# Designing a minibinder against a streptococcal methyltransferase

The target was a putative AdoMet-dependent methyltransferase from Streptococcus.

Target sequence: MAKKYDTKAHSEVLEAVQSGHIKPGRTLDLGCGHGRNALYLASLGHEVTAVDINNEATQRIQMIADEESYNVRAGYYDINVSALPGSETFDFILSTVVFMFLDPTQIPAIIQNMQERTAIGGYNLIVCAMDTEEHPCTMPFPFTSEEDELKNYYSDWELIKYNDNLGHLHHLDEYGNPIALQFATMLAKKVT

Starting binder sequence: MAERTFAEALAEAKRRYPDPDSPRGRQIRALEAFLERRGALDLNFTSPANKPRVAALSVEAIREGMQPADIVDLLYLLLYGDDDDDDAGRR

Folding the sequences together gives this model.
């Protein structure tokens, strides 16, 4: 086999780790897909719970984790329909390029559940498409974050990074052609 | 805004990425097959009136195993085309 799995985590995950904020601990990857973030974090010593609605993807993650002796529990979970089962808390909960495909009426409850399941001193990382007056989103997503929306959900947390100023645009060509898609990155630490 | 169906945009994308075994070529053809199974190839996906249906199709594609990031990239390609400027191509 040429490759076992996608080894490139999302750039914001890489940055959060490299900056020293995110250290090995109990980690939840919400909407893990094929496991680019989950497997990366597991390779660093995280105890990862990786959940997604695609059973084939989670089964493949588990097979790779078993082969590499990573501490991963991969399984089915539909973020739209219920609170995360169990009572376990996590040191790090992340969701990258997932929220824009979720039911917008469920976003407040999903974020509340993420916050409740995070240990004091733990972190949440969300990367999500935006729709702002300066950069309207023309992509047909069920949900887009408004300016400051993610920041406002975390008003009681210590904001480590919030970027709604284009620093994390998905695409910007060298000629300055408009990028149809702006992404918010919100990294916050639970302080109480 | 000029009206375009998925079929029209996919035909253009396939001309630009004719190798069905390249990463982008496989993604385009997987999306085409999905849309064909859903009877959505003739949907005018550029119309604001169809935005809810296109959003629903993207969620359905995820449930069938397409990755959210790939759907973002493919929708962008179909809406705006690919910028093929090799001298300035940073991403």
């Amino acid at each position: 086999m040429a490759k076992k799995y996608d080894t490139k985590a999302h750039s914001e995950v890489l940055e959060a780790v490299q900056s020293g904020h995110i250290k090995p601990g109990r980690t939840l990857d919400l909407g893990c897909g094929h496991g680019r973030n989950a497997l990366y974090l597991a390779s660093l010593g995280h105890e990862v719970t990786a959940v997604d609605i695609n059973n084939e993807a989670t089964q493949r993650i588990q097979m790779i984790a078993d082969e590499e002796s990573y501490n991963v529990r991969a399984g089915y979970y539909d973020i739209n329909v219920s609170a995360l089962p169990g009572s376990e808390t996590f040191d790090f909960i992340l969701s990258t390029v997932v929220f824009m495909f979720l039911d917008p009426t469920q976003i407040p409850a999903i974020i509340q559940n993420m916050q409740e399941r995070t240990a004091i001193g733990g972190y949440n990382l969300i990367v999500c498409a935006m729709d702002t007056e300066e950069h309207p989103c023309t992509m047909p997503f069920p949900f887009t974050s408004e300016e400051d929306e993610l920041k406002n959900y975390y008003s009681d947390w210590e904001l480590i990074k919030y970027n709604d100023n284009l620093g994390h645009l998905h695409h910007l060509d060298e000629y300055g052609n408009p990028i149809a898609l702006q992404f918010a990155t919100m990294l916050a630490k639970k302080v109480t | 805004m000029a009206e375009r169906t998925f079929a029209e945009a996919l035909a253009e994308a396939k001309r630009r990425y004719p190798d069905p075994d390249s990463p982008r070529g496989r993604q385009i053809r997987a999306l085409e097959a999905f849309l064909e199974r859903r009877g959505a190839l003739d949907l005018n996906f550029t119309s604001p009136a169809n935005k809810p249906r296109v959003a629903a199709l993207s969620v359905e594609a995820i449930r069938e195993g397409m990755q959210p990031a790939d759907i973002v990239d493919l929708l962008y390609l179909l809406l705006y085309g690919d910028d093929d400027d090799d001298d300035a191509g940073r991403r």

None of these binders was made or assayed; all structures and binding effects are predictions.

## 1. A55Y/D83R

A55Y/D83R was predicted to weaken binding greatly relative to the starting design, which remained the running best. Binder Ala55, in helix 3, had rested against target Pro142, while binder loop residue Asp83 had no consistent partner. The variant could not be placed reliably on the target. A bulky tyrosine may not fit where alanine sat, but the effects of the two changes could not be separated.

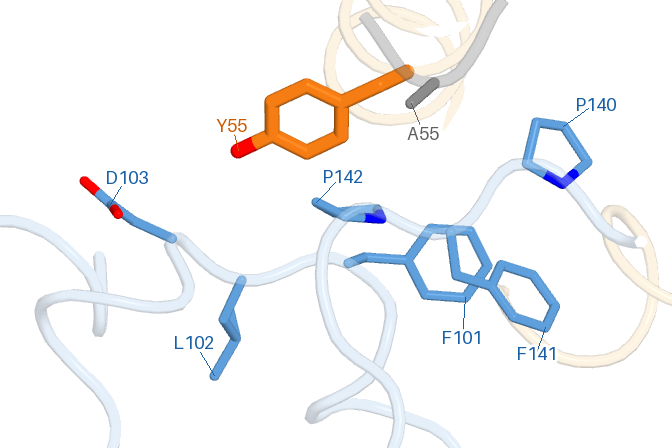
A55Y near target Pro140, Phe141 and Pro142, with the old side chain in gray, the new one in orange and target residues in blue. Only one of the repeated predictions is pictured each time, with dashes for its possible hydrogen bonds; the description keeps to bonds found in a majority of the models.

## 2. R63Y

R63Y, in helix 3, was predicted to strengthen binding greatly and was carried forward. Binder Arg63 had touched target Ile53 and formed a salt bridge with target Asp78. Tyrosine kept the Ile53 contact, lay against Asp78 and hydrogen-bonded to it. An aromatic ring with a polar tip probably suited this partly nonpolar, partly charged patch better than a flexible cation did. Elsewhere, binder Val59 met target Pro142, and binder Arg91 gained a main-chain hydrogen bond with target Ser11.

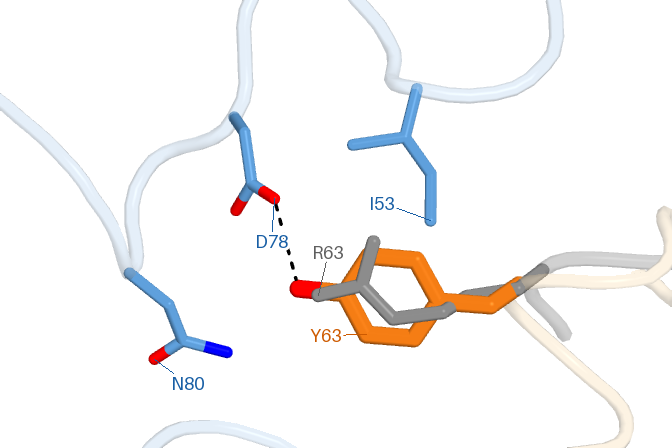
R63Y beside target Ile53, Asp78 and Asn80.

## 3. Y63R/Q67E

With Y63R/Q67E, the modelled interface deteriorated sharply, and neither change was kept. Binder Arg63 recovered its salt bridge with target Asp78. In the binder loop after helix 3, Glu67 touched target Gly33 and His34 as glutamine had, and added hydrogen bonds to His34. The binder also shifted, and its Val59 left target Pro142. Undoing the favorable R63Y change could explain much of the loss, so the effect of glutamate itself remained uncertain.

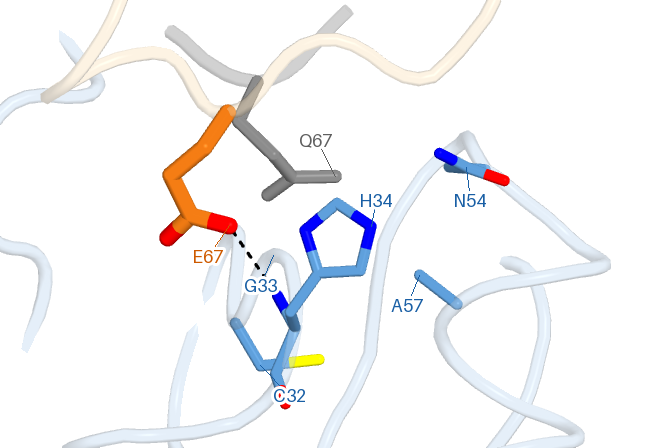
Q67E with target Gly33, His34 and Asn54.

## 4. S58T/G89L

S58T/G89L was expected to reduce affinity greatly and was discarded. In helix 3, binder Ser58 had sat against target Phe101, whereas threonine only grazed Phe101, Pro140 and Pro142. In the binder's C-terminal tail, Gly89 had made a backbone hydrogen bond to target Arg36; leucine lost it and merely brushed target Leu181. The binder moved, and its Tyr80 lost a backbone hydrogen bond to target His171. Either threonine's branching or the loss of glycine's flexibility could have been responsible.

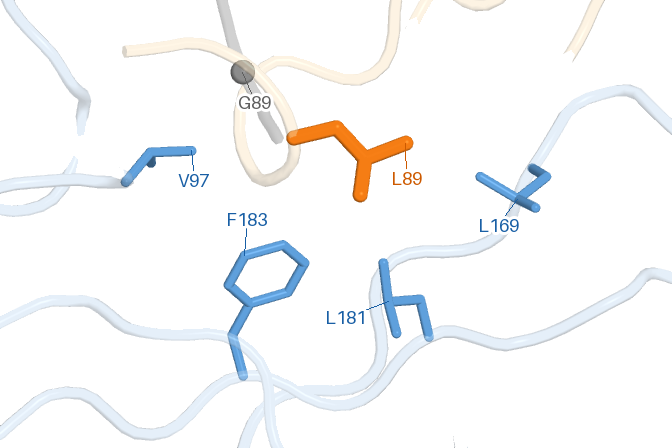
G89L near target Val97, Leu169, Leu181 and Phe183.

## 5. Y63L/D84H

Y63L/D84H was predicted to weaken binding severely, leaving the running best unchanged. Binder Tyr63 had engaged target Ile53 and Asp78, while binder loop residue Asp84 only skimmed target His168. No dependable binding arrangement emerged for the variant. Leucine lacks both the ring and the hydroxyl that tyrosine offered this patch, a plausible cause, although His84 may have contributed.

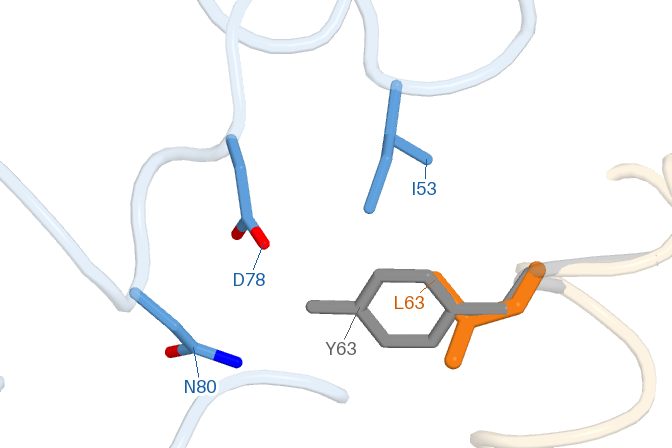
Y63L alongside target Ile53, Asp78 and Asn80.

## 6. K51R/D82K

K51R/D82K was expected to enhance affinity, and both changes joined R63Y in the running best. Binder Lys51, in helix 3, had leaned on target Pro140. Arginine kept that contact and hydrogen-bonded to the backbone of target Cys137, Thr138 and Met139. Its broad guanidinium group is well suited to exposed carbonyls along a loop.

Binder loop position 82 had no stable target contact before or after. The binder shifted, its Tyr80 leaving target His171 and Ile179 for Ala180. Arginine offered the more visible explanation, but the charge reversal at position 82 may also have mattered.

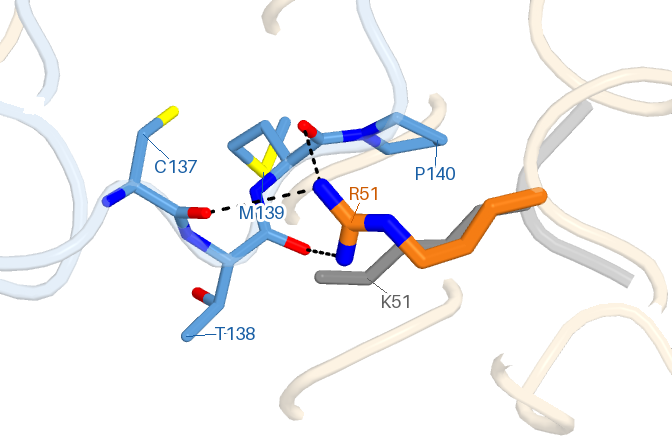
K51R beside target Cys137, Thr138, Met139 and Pro140.

## 7. R51Y/Y76W

The modelled interface deteriorated with R51Y/Y76W, so the pair was dropped. Binder Tyr51 still touched target Pro140 but lacked arginine's hydrogen bonds. In helix 4, binder Tyr76 had contacted target Met139, and tryptophan additionally reached Ile179, Ala180 and Leu181. As the binder moved, its Leu75 lost target Pro140 and its Tyr80 traded target Ala180 for Ile179. The wider nonpolar contact apparently did not make up for what was lost.

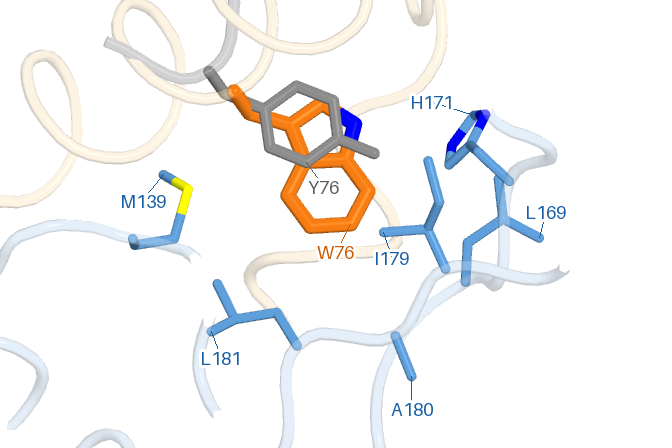
Y76W among target Met139, Ile179, Ala180 and Leu181.

## 8. V54A/R90L

V54A/R90L was predicted to strengthen binding, and both changes entered the running best. In helix 3, binder Ala54 preserved valine's contact with target Pro140. In the tail, binder Arg90 had touched target Phe183; leucine contacted both Val97 and Phe183, and its backbone hydrogen-bonded to target Arg36.

The binder repositioned, with its Arg91 gaining backbone hydrogen bonds to target Ser11 and its Arg51 losing the bond to target Thr138. Leucine may have anchored the tail by matching a hydrophobic patch, though neither change was examined alone.

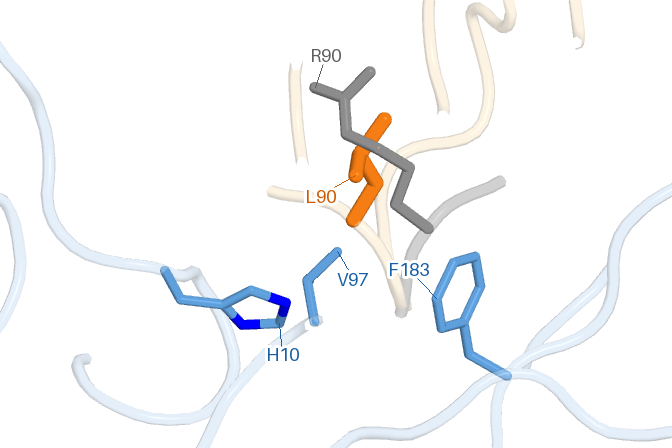
R90L with target His10, Val97 and Phe183.

## 9. Q67D/I71M

Q67D/I71M was expected to reduce affinity and was not retained. Binder Gln67 had spanned target Gly33 and His34, but the shorter aspartate reached only His34. In helix 4, binder Met71 contacted target Phe101 as isoleucine had, and binder Ala55 picked up target Pro140. Reduced reach or added charge at position 67, or greater flexibility at 71, might account for the decline.

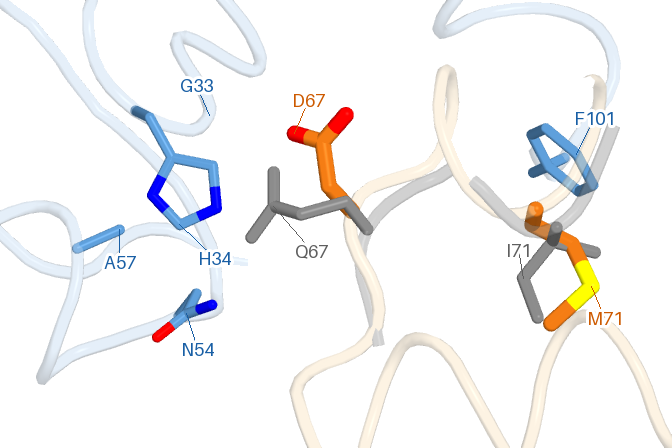
Q67D/I71M near target Gly33, His34 and Phe101.

## 10. V72W

V72W alone was predicted to weaken binding greatly, so valine stayed. Binder Val72, in helix 4, had nestled against target Phe101 and Phe141. With tryptophan, the binder's position on the target became uncertain. The large indole probably could not fit into a space that suited a small hydrophobic side chain.

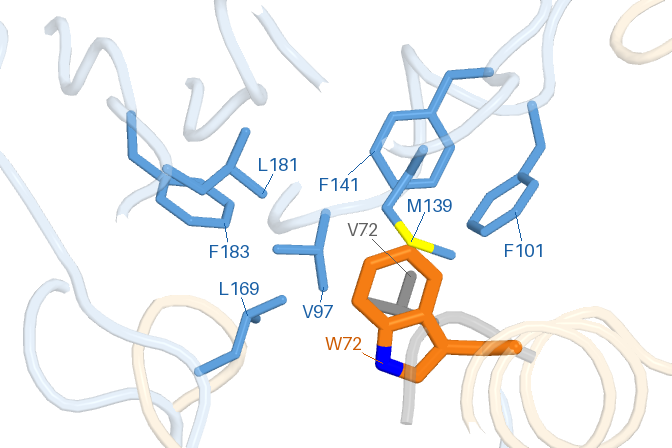
V72W amid target Val97, Phe101, Met139 and Phe141.

## 11. P68S/D83G

Affinity was expected to fall with P68S/D83G, and the running best stood. Binder Pro68, in helix 4, had contacted target Phe101. Serine did too, and added a hydrogen bond to the backbone of target Val97. Binder Gly83 lightly touched target His171, where aspartate had no lasting contact. Binder Gln67 gained hydrogen bonds to target His34, while binder Arg91 lost one to target Ser11. Both changes increase backbone freedom, which may have cost more than the new bonds returned.

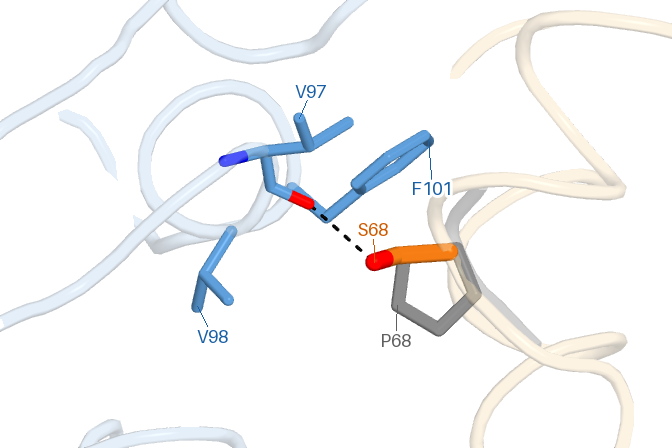
P68S beside target Val97, Val98 and Phe101.

## 12. Q67D/P68S

Combining Q67D/P68S made the modelled interface deteriorate, and the variant was set aside. Binder Asp67 again lost target Gly33 while keeping His34, and binder Ser68 again touched target Phe101 and bonded to the Val97 backbone. Binder Ala55 met target Pro140, and binder Asp86 hydrogen-bonded to target His170. Each change had now appeared in two unfavorable pairs, suggesting a preference for glutamine's reach and proline's rigidity without isolating either.

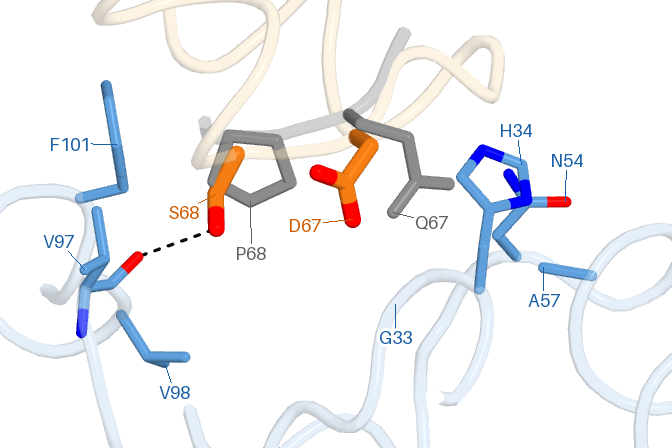
Q67D/P68S with target Gly33, His34, Val97 and Phe101.

## 13. G65N/L90Y

G65N/L90Y was predicted to weaken binding substantially and was rejected. Binder loop residue Asn65 kept glycine's backbone hydrogen bond to target Asn54 and also rested against that residue. Binder Tyr90 retained target Phe183 but lost Val97, and its backbone bonded to target His10 instead of Arg36. Binder Arg91 lost a hydrogen bond to target Ser11. The larger ring may have unseated the tail, although replacing a loop glycine can also introduce strain.

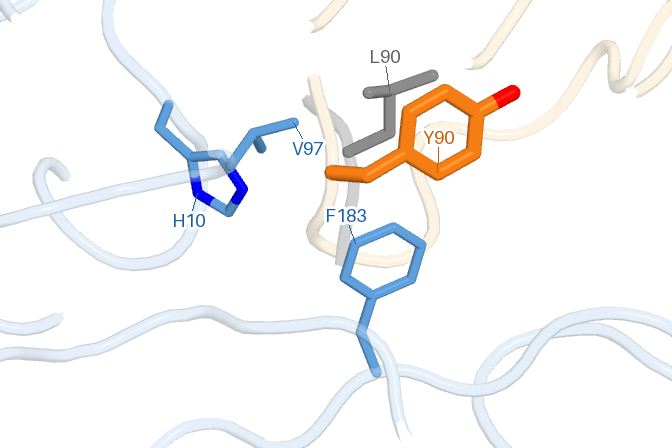
L90Y near target His10, Val97 and Phe183.

## 14. L75V/L90I

A large reduction in affinity was expected for L75V/L90I, so both leucines stayed. In helix 4, binder Val75 still touched target Met139 and Pro140. Binder Ile90 kept target Phe183 but lost Val97 and the backbone bond to Arg36, and binder Arg91 lost its bonds to target Ser11. Binder Leu79 also left target Met139, while binder Tyr76 gained target His171. Both changes move the side-chain branch closer to the backbone, suggesting that shape mattered as well as hydrophobicity.

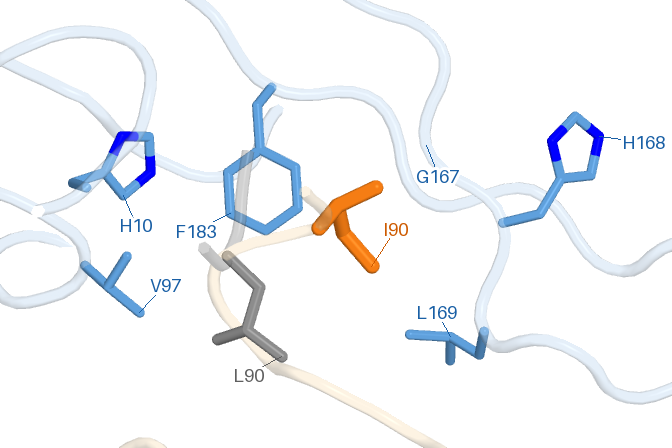
L90I with target His10, Val97, Leu169 and Phe183.

## 15. L79Y

L79Y left predicted binding essentially unchanged and was not adopted. Binder Leu79, in helix 4, had contacted target Met139, and tyrosine extended to Pro140 as well. Binder Arg51 regained its hydrogen bond to the target Thr138 backbone, and binder Ala55 touched target Pro140. The contacts did not explain why these additions brought no benefit.

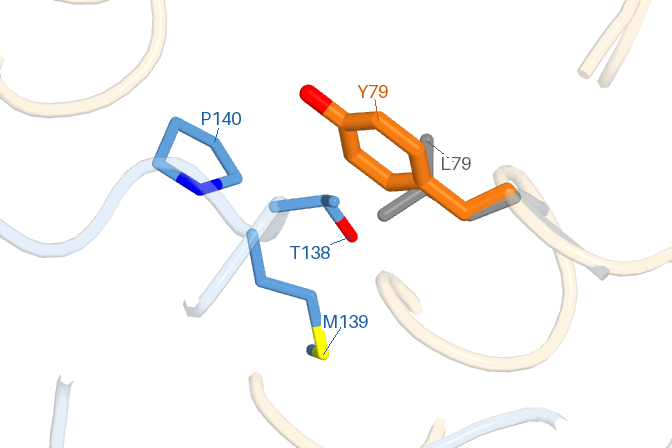
L79Y beside target Thr138, Met139 and Pro140.

## 16. Y63F

With Y63F, the modelled interface deteriorated greatly, and tyrosine was retained. In the running best, binder Tyr63 lay against target Ile53 and Asp78 and hydrogen-bonded to Asp78 and Asn80. Phenylalanine kept only the Ile53 contact. Elsewhere, binder Met1 met target Thr138, binder Gln67 bonded to the target His34 backbone, and binder Arg91 lost a bond to target Ser11. Because the change removed only a hydroxyl, that group's hydrogen bonds were probably central to tyrosine's advantage.

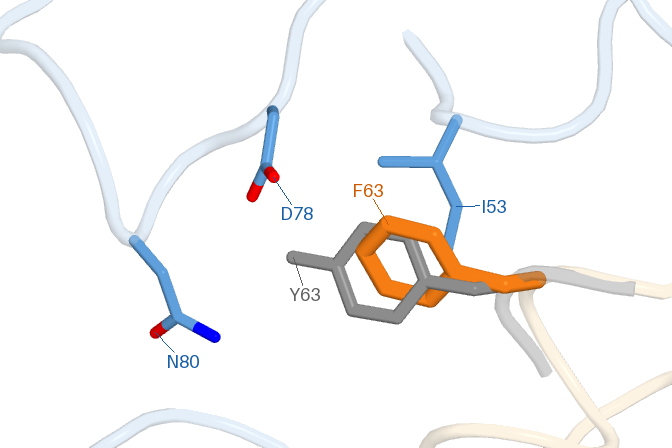
Y63F next to target Ile53, Asp78 and Asn80.

## The final design

The overall best was variant 8, carrying K51R/V54A/R63Y/D82K/R90L. It was predicted to bind far more strongly than the starting design, and its interface was modelled with confidence.

Final binder sequence: MAERTFAEALAEAKRRYPDPDSPRGRQIRALEAFLERRGALDLNFTSPANRPRAAALSVEAIYEGMQPADIVDLLYLLLYGKDDDDDAGLR

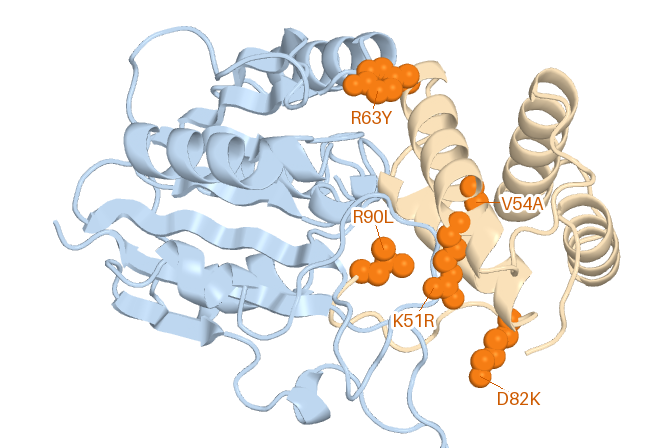
The final complex, with the target in pale blue, the binder in pale orange and side chains that differ from the start as orange spheres.

## What this target wants from a binder

The predictions most clearly favored tyrosine at binder position 63, with its ring against target Ile53 and its hydroxyl bonded to target Asp78 and Asn80. They also favored, each within a pair of changes, leucine at binder position 90 against target Val97 and Phe183, and arginine at binder position 51 beside the target loop from Cys137 to Pro140. Arginine's hydrogen bonds varied between models, and in the final complex it simply rested against target Thr138.

The favored designs covered target Phe101 and the Met139 to Pro142 stretch with small or aliphatic side chains from helices 3 and 4, including binder Ala54, Ala55, Ser58, Val59, Ile62, Pro68, Ile71, Val72 and Leu75. They also kept binder Gln67 against target Gly33 and His34, and glycines at binder positions 65 and 89. Binder position 79 accepted either leucine or tyrosine.

The predictions argued against removing the hydroxyl at binder position 63 or placing tryptophan at 72. Less certainly, because the changes came in pairs, they disfavored bulk at 55 or 89, aspartate at 67, serine at 68, branching near the backbone at 58, 75 or 90, and tyrosine at 51 or 90. Overall, they favored side chains matched to the local shape and polarity, and extra contacts alone were a poor guide.